Researcher: The target is a bacterial transferase: MKKVLTYGTFDLLHHGHINLLKRAKALGDYLTVAVSTDEFNLGKGKVCTYPYEERAQILEAIRYVDKVIPESNWEQKIRDVQENDIDVFVIGDDWKGKFDFLKEYCQVVYLPRTEGISTTQIKETLSGQ

The starting minibinder is: GNEENLSPEQRAYRRKAKAKREKRFDKYFKKQMKKAKKKGDKKAQKALEQMREAFEDFMAEMFPD

Predicted structure:
Amino acid sequence: MKKVLTYGTFDLLHHGHINLLKRAKALGDYLTVAVSTDEFNLGKGKVCTYPYEERAQILEAIRYVDKVIPESNWEQKIRDVQENDIDVFVIGDDWKGKFDFLKEYCQVVYLPRTEGISTTQIKETLSGQ
Amino acid sequence: GNEENLSPEQRAYRRKAKAKREKRFDKYFKKQMKKAKKKGDKKAQKALEQMREAFEDFMAEMFPD
């Protein structure tokens, strides 16, 4: 009964996202994914290709994902860990060190990204760049 | 994803979002720190200070000056 939490936007889902989710699930028995809402992303200047509802729906269909919750604000992270009884927090290593404040509440793991693919690269490819 | 890719309404929302997020986080931080100090929970106090530093880094990346 080891519970895992990860955060992300998960727009234009690709192989790198699947690798992260697979490795996150492998660290435990139950994977919760917190998906950024459109309002949260807009506040930081990001507009997704798919709205939150569609991104969440797609993730719920992924075999490694057991539960989806919204990421609506920065401060929810400790609450999400505590309320969902999280044992392991996982995130891409682009964020290395920045979530160490969670170590008081659970194990924190930073995973390397799959090289050579990103949502930005996909958008640039589709625009003819 | 900068303001250049946003509608005028989205840009206005983003400009107001910085102050809103700072205020919301400050309220959260003060409330949680008060609880941690009342309990004498020094580990929680340290975690909250680290969380504040991470929040400030996040905000600086999202709203550069």
């Amino acid at each position: 009964m080891k519970k895992v939490l990860t955060y992300g936007t998960f727009d234009l889902l690709h192989h790198g996202h699947i690798n992260l989710l697979k490795r996150a699930k492998a660290l435990g028995d139950y994977l919760t994914v917190a998906v950024s809402t459109d309002e949260f992303n807009l506040g930081k200047g990001k507009v997704c290709t798919y709205p939150y509802e569609e991104r969440a729906q797609i993730l719920e269909a992924i075999r490694y994902v057991d539960k989806v919750i919204p990421e609506s604000n920065w401060e929810q992270k400790i609450r999400d860990v505590q309320e969902n009884d999280i044992d392991v927090f996982v995130i891409g290593d682009d964020w290395k060190g920045k979530f160490d404040f969670l170590k008081e509440y659970c194990q924190v793991v930073y995973l390397p990204r799959t090289e050579g693919i990103s949502t930005t690269q996909i958008k640039e490819t589709l625009s003819g760049q | 994803g900068n303001e250049e890719n946003l509608s005028p309404e989205q840009r206005a929302y983003r400009r107001k979002a910085k102050a809103k997020r700072e205020k919301r986080f400050d309220k959260y931080f003060k409330k949680q720190m008060k609880k941690a100090k009342k309990k004498g929970d020094k580990k929680a106090q340290k975690a909250l200070e680290q969380m504040r530093e991470a929040f400030e880094d996040f905000m600086a990346e999202m709203f550069p000056d």

Modeller: Every structure and change in binding here is predicted, not measured.

Researcher: How does the binder fare with Tyr13Leu, Arg21Gln and Arg24Ser in helix 1? Tyr13 rests on target Leu42, Arg21 hydrogen-bonds to the target's Phe40 backbone, and Arg24 forms a salt bridge with target Glu75.

Modeller: It probably underperforms the starting design, which stays the parent. No reliable pose emerges, though shortening these side chains together may loosen helix 1's hold.

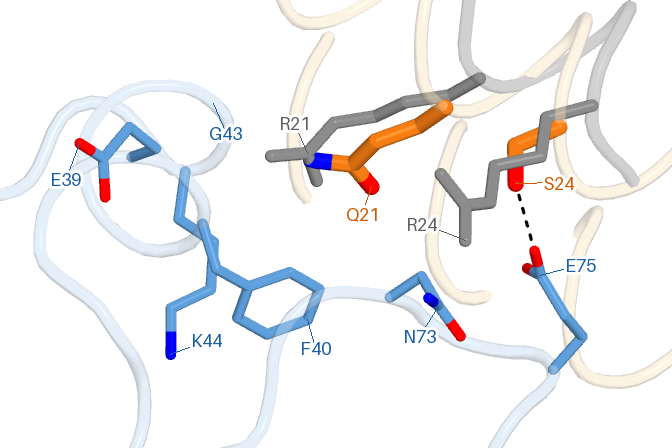
Arg21Gln and Arg24Ser near target Phe40 and Glu75, with old side chains gray, new ones orange and target residues blue. These views use one predicted model apiece and draw its polar contacts as dashes; the text follows the consensus of the predictions, so the two can differ.

Researcher: Rate Leu6Val, Tyr13Ser and Glu61Ile: helps, hurts or neutral? Loop residue Leu6 touches target Val47, Tyr13 covers target Leu42, and Glu61 in helix 2 has no steady partner.

Modeller: The set is predicted to hurt. The binder's placement is uncertain, but serine plausibly covers target Leu42 less well than an aromatic ring.

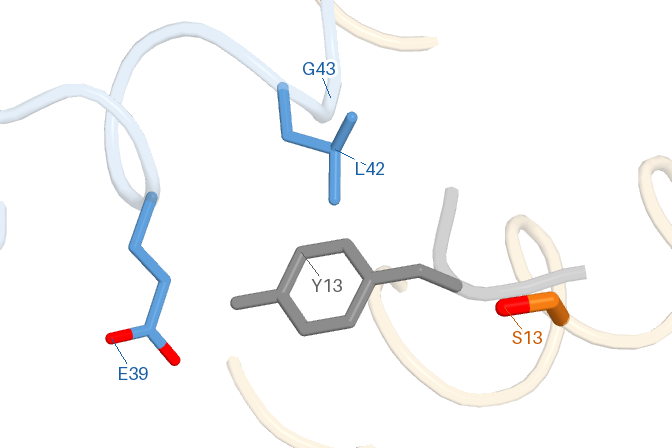
Tyr13Ser beside target Glu39, Leu42 and Gly43.

Researcher: Is binding up, down or flat after Phe58Ile? This helix 2 phenylalanine lies against target Trp74 and Trp95.

Modeller: Up, in the prediction, so this becomes the parent. Isoleucine keeps both tryptophans and adds target Lys98, while binder Lys43 and Lys46 gain contacts with target Glu104. A smaller, branched hydrophobe may fit this aromatic patch better.

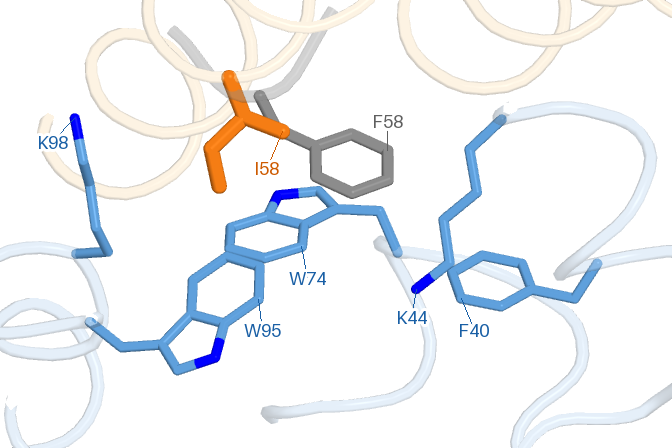
Phe58Ile among target Trp74, Trp95 and Lys98.

Researcher: Do Arg21Gln, Arg24Glu and Met51Leu make the association less stable? The arginines contact target Phe40 and Glu75; Met51 in helix 2 meets target Trp74, Glu75, Ile78 and Phe101.

Modeller: Yes, it is predicted to be far less stable, with no dependable pose. Glu24 might repel target Glu75, but that edit isn't isolated.

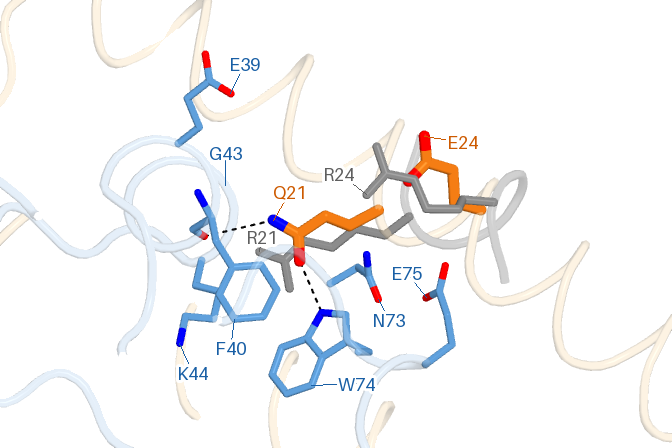
Arg21Gln and Arg24Glu near target Phe40 and Glu75.

Researcher: How do Tyr13Ala, Phe55Leu and Asp57Asn compare with the parent? Tyr13 touches target Leu42 and Gly43. In helix 2, Phe55 meets target Trp74 and Asp57 grazes target Lys98.

Modeller: This candidate probably underperforms by a wide margin. Ala13 only brushes target Leu42, Leu55 keeps target Trp74, and Asn57 has no lasting contact. Binder Arg21 also loses its hydrogen bond, suggesting a loosened helix 1.

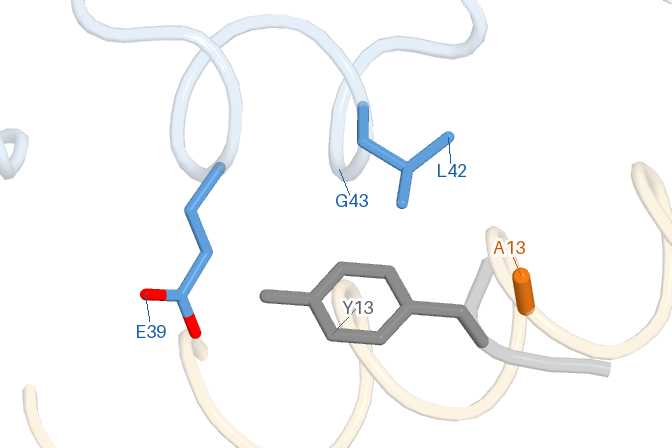
Tyr13Ala beside target Leu42 and Gly43.

Researcher: How would you rate Met51Gln alone? The methionine sits among target Trp74, Glu75, Ile78 and Phe101.

Modeller: It hurts predicted binding. Of those target residues, glutamine keeps only Ile78 and Phe101. Burying an amide without a hydrogen bond to the target may be the cost.

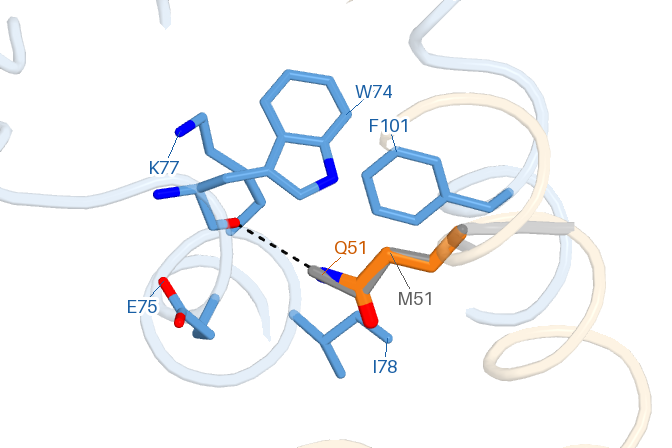
Met51Gln among target Trp74, Ile78 and Phe101.

Researcher: Up, down or flat after Asn2His, Ala44Gly and Ala54Met? Loop residue Asn2 grazes target Gly45. In helix 2, Ala44 grazes target Tyr105, and Ala54 touches target Trp74 and Lys98.

Modeller: Predicted binding is far down, and the pose is unresolved. Methionine may crowd position 54, and glycine may weaken the helix.

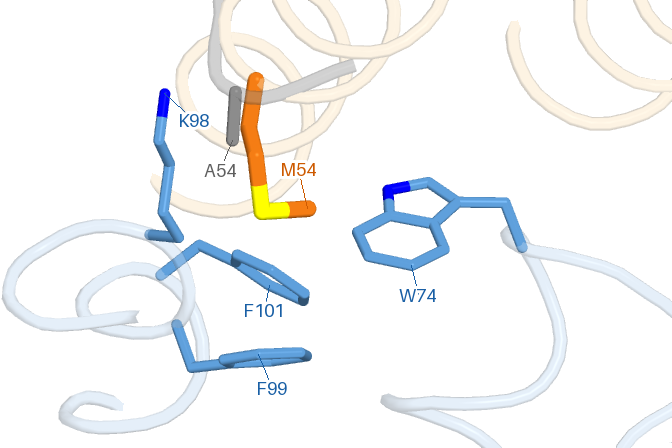
Ala54Met near target Trp74, Lys98 and Phe101.

Researcher: Do Asn2Thr, Gln50Val and Met51Tyr destabilize the association? Asn2 skims target Gly45, Gln50 in helix 2 leans on target Phe101, and Met51 reaches target Trp74 and Ile78.

Modeller: Yes, greatly, according to the prediction. Without a trustworthy pose, I can only suspect that a rigid tyrosine fits poorly where methionine can flex.

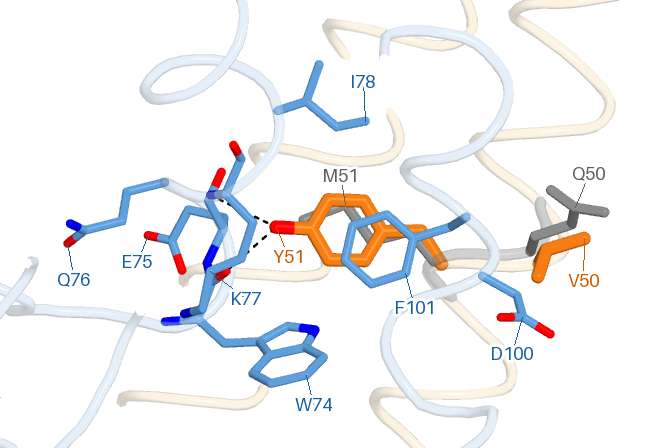
Met51Tyr and Gln50Val near target Trp74, Ile78 and Phe101.

Researcher: Evaluate Lys43Arg, Ala44Met and Met51Gln, all in helix 2. Lys43 touches target Glu104 and Tyr105, bonding to the former's backbone. Ala44 brushes that tyrosine, and Met51 occupies the target's Trp74 patch.

Modeller: This candidate probably outperforms the parent and replaces it. Arg43 keeps both neighbours without the bond, Met44 reaches target Ile78 and Tyr105, and Gln51 now hydrogen-bonds to the target's Trp74 backbone. Since Met51Gln alone does worse, its companions seem to matter, perhaps through Met44's hydrophobic contact.

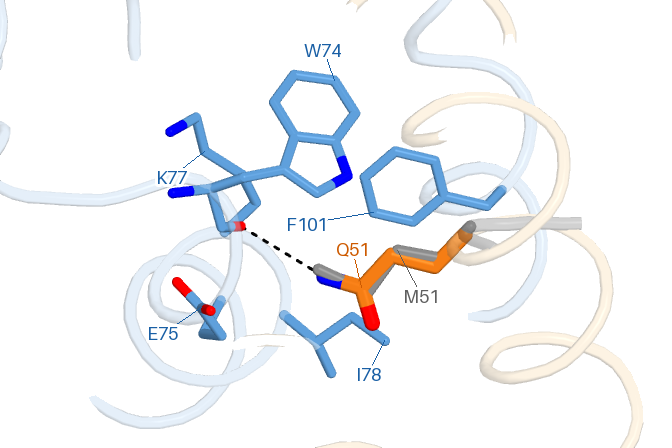
Met51Gln beside target Trp74, Glu75 and Ile78.

Researcher: Do Lys46His, Gln50Trp and Glu61Arg help, hurt or neither? Along helix 2, Lys46 and Glu61 form salt bridges with target Glu104 and Lys98, while Gln50 touches target Phe101.

Modeller: They are predicted to hurt badly. His46 hydrogen-bonds to target Glu104 and Trp50 covers target Asp100 and Phe101, but both bridges disappear and Arg61 puts positive charge near target Lys98. Poorer charge pairing may be responsible, although binder Asp57 gains a bridge to that lysine.

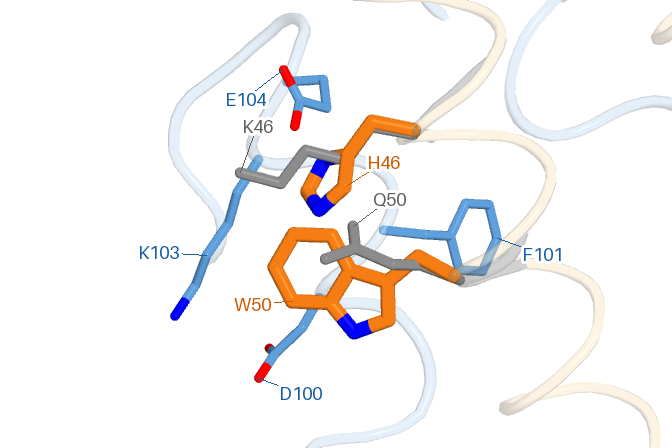
Gln50Trp and Lys46His near target Asp100, Phe101 and Glu104.

Researcher: Which way does binding go with Gln51Glu, Ala54Ser and Phe63Tyr? Gln51 bonds to target Trp74, Ala54 touches target Lys98 and Phe101, and loop residue Phe63 grazes target Gly43.

Modeller: It is predicted to be roughly flat, so the parent stays. Glu51 loses the bonding to target Trp74, while Ser54 and Tyr63 bond to the target backbone at Lys98 and Gly43. Gains and losses may cancel.

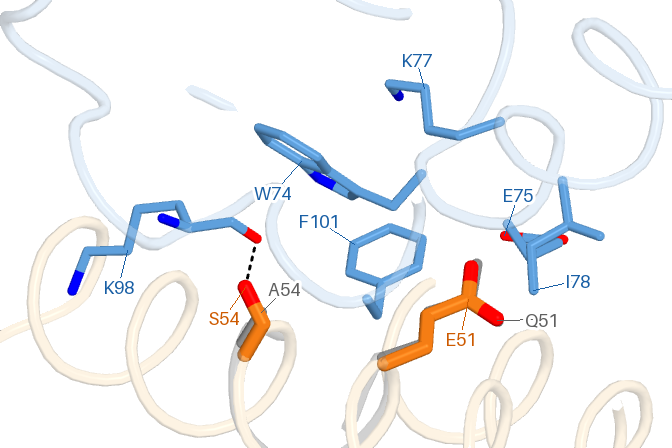
Gln51Glu and Ala54Ser near target Trp74, Lys98 and Phe101.

Researcher: Does Tyr28Leu make the association less stable? This helix 1 tyrosine lies against target Glu75.

Modeller: Yes, the computed association is far less stable, with no convincing pose. This lone edit suggests that the ring's reach or its hydroxyl matters.

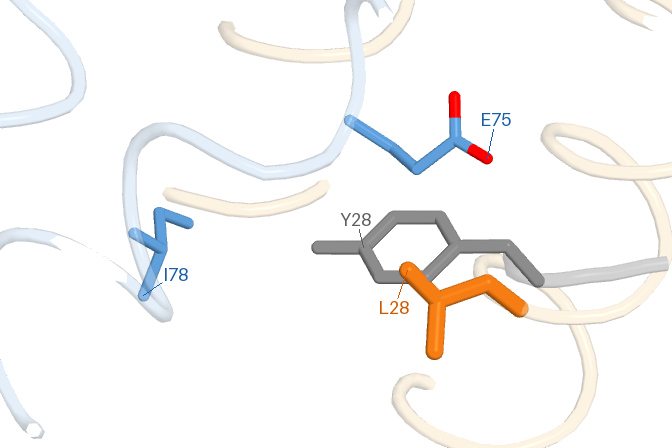
Tyr28Leu beside target Glu75 and Ile78.

Researcher: How do Arg21His, Lys46Arg and Ala54Ser fare? Arg21 bonds to target Phe40 and touches target Gly43, Lys46 pairs with target Glu104, and Ala54 meets target Lys98 and Phe101.

Modeller: They probably fall far short of the parent. Arg46 keeps the bridge and Ser54 bonds to the target's Lys98 backbone, but His21 merely touches target Phe40. Binder Phe25 and Gln51 also lose hydrogen bonds, so the cause may be spread out.

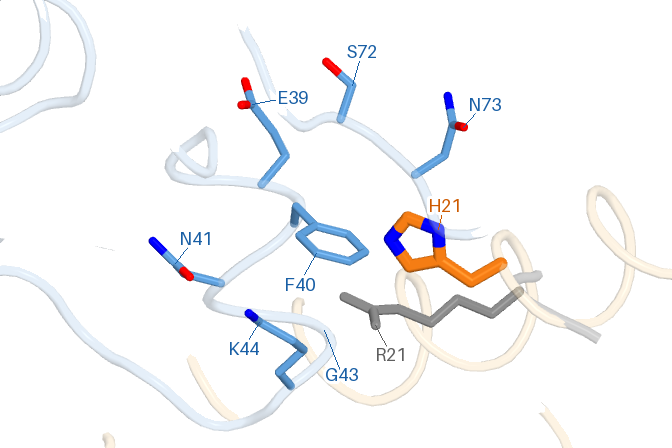
Arg21His near target Phe40 and Gly43.

Researcher: Rate Leu6Asn, Arg14Trp and Phe25Leu. Leu6 now touches target Gly45. In helix 1, Arg14 lies along target Lys44 and Gly45, and Phe25 meets target Trp74 and Glu75.

Modeller: They hurt predicted binding severely, leaving no clear pose. Tryptophan may be too bulky at position 14, though the other edits could equally be responsible.

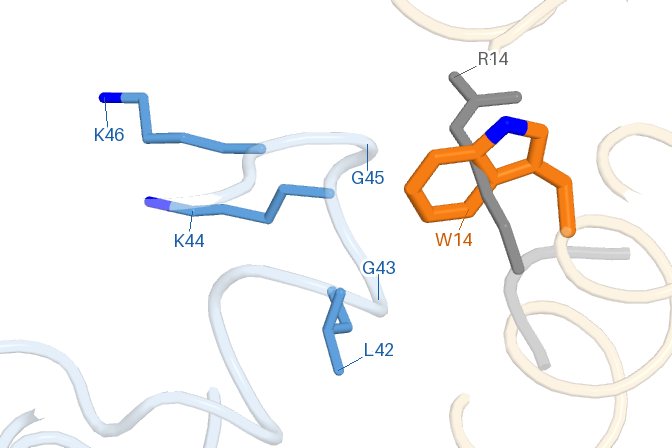
Arg14Trp beside target Lys44 and Gly45.

Researcher: Up, down or flat with Ala17Leu, Arg21Asn and Ala54Ser? Ala17 in helix 1 touches target Gly43, Arg21 bonds to target Phe40, and Ala54 meets target Lys98 and Phe101.

Modeller: Up, as modelled, giving a new parent. Leu17 keeps target Gly43, while Asn21 only grazes target Trp74. Binder Ser54 and Tyr28 bond to the target backbone at Lys98 and Glu75, perhaps offsetting the lost arginine. Ser54 also appears in flat and much poorer candidates, so it can't take the credit alone.

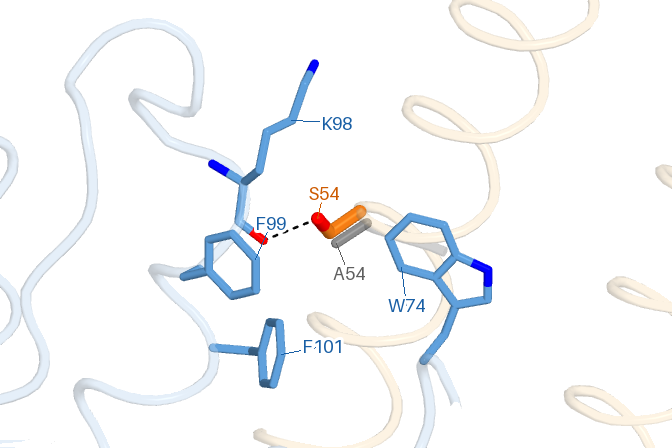
Ala54Ser beside target Lys98 and Phe101.

Researcher: Is the association less stable with Arg43Phe, Gln51Ile and Glu61Trp? Arg43 touches target Glu104 and Tyr105, Gln51 meets target Ile78 and Phe101, and Glu61 pairs with target Lys98.

Modeller: Yes, it is expected to be far less stable. The new contacts are uncertain, but these hydrophobes give up charges that complement the target.

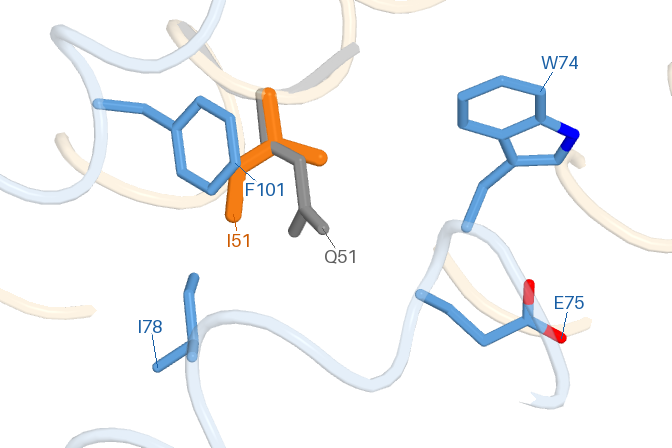
Gln51Ile laid onto the parent's pose, near target Trp74, Ile78 and Phe101.

Researcher: Evaluate Asn21Met, Arg24Tyr and Ser54Leu. Asn21 brushes target Trp74, Arg24 pairs with target Glu75, and Ser54 bonds to the target's Lys98 backbone.

Modeller: This candidate probably does far worse than the parent and has no settled pose. Leucine, like methionine earlier, may overfill position 54, though neither is tested alone.

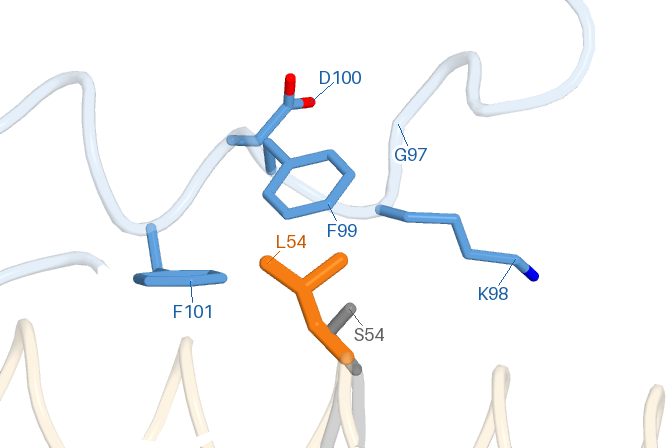
Ser54Leu laid onto the parent's pose, near target Lys98 and Phe101.

Researcher: Are Arg24Ser, Lys46Arg and Gln50Ala helpful, harmful or neutral? Arg24 and Lys46 form salt bridges with target Glu75 and Glu104, and Gln50 touches target Phe101.

Modeller: They are predicted to help, and are kept. Ser24 hydrogen-bonds to target Glu75, Arg46 preserves its bridge, and Ala50 still meets target Phe101. Binder Lys20 gains a salt bridge with target Glu39, so shorter side chains may let helix 1 settle differently.

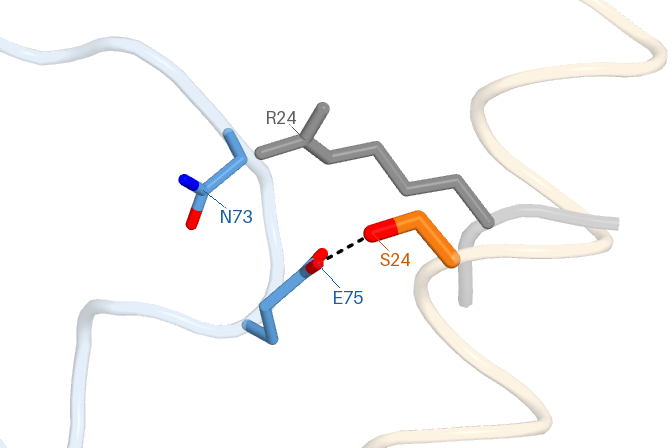
Arg24Ser beside target Asn73 and Glu75.

Researcher: Which design is best overall?

Modeller: That last candidate, with a confidently modelled interface and far better predicted binding than the start: GNEENLSPEQRAYRRKLKAKNEKSFDKYFKKQMKKAKKKGDKRMQRALEAQRESFEDIMAEMFPD

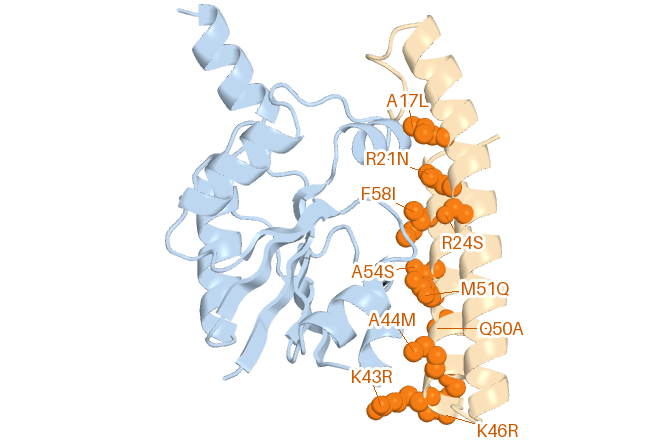
The final complex, with the target pale blue, the binder pale orange and side chains that differ from the start as orange spheres.

Researcher: What does this target want from a binder?

Modeller: The predictions favor hydrophobic cover from helix 2: Phe55, Ile58 and Met62 around target Trp74, and Met44 against target Ile78 and Tyr105. Of the retained edits, only Phe58Ile shows a gain by itself. Small residues at binder positions 50 and 54 suit target Phe101, while Gln51 offers bonds to the target backbone but is favored only alongside other edits. Charges should complement, with binder position 46 positive for target Glu104 and position 61 negative for target Lys98.

On helix 1, they favor Tyr13, Arg14 and Leu17 around target Leu42, Lys20 opposite target Glu39, and Ser24, Phe25 and Tyr28 around target Glu75. The clearest warning is against swapping Tyr28 for leucine. Combined edits also argue, less firmly, against shrinking binder Tyr13, adding bulk at position 54, or placing like charges beside target Glu75 or Lys98.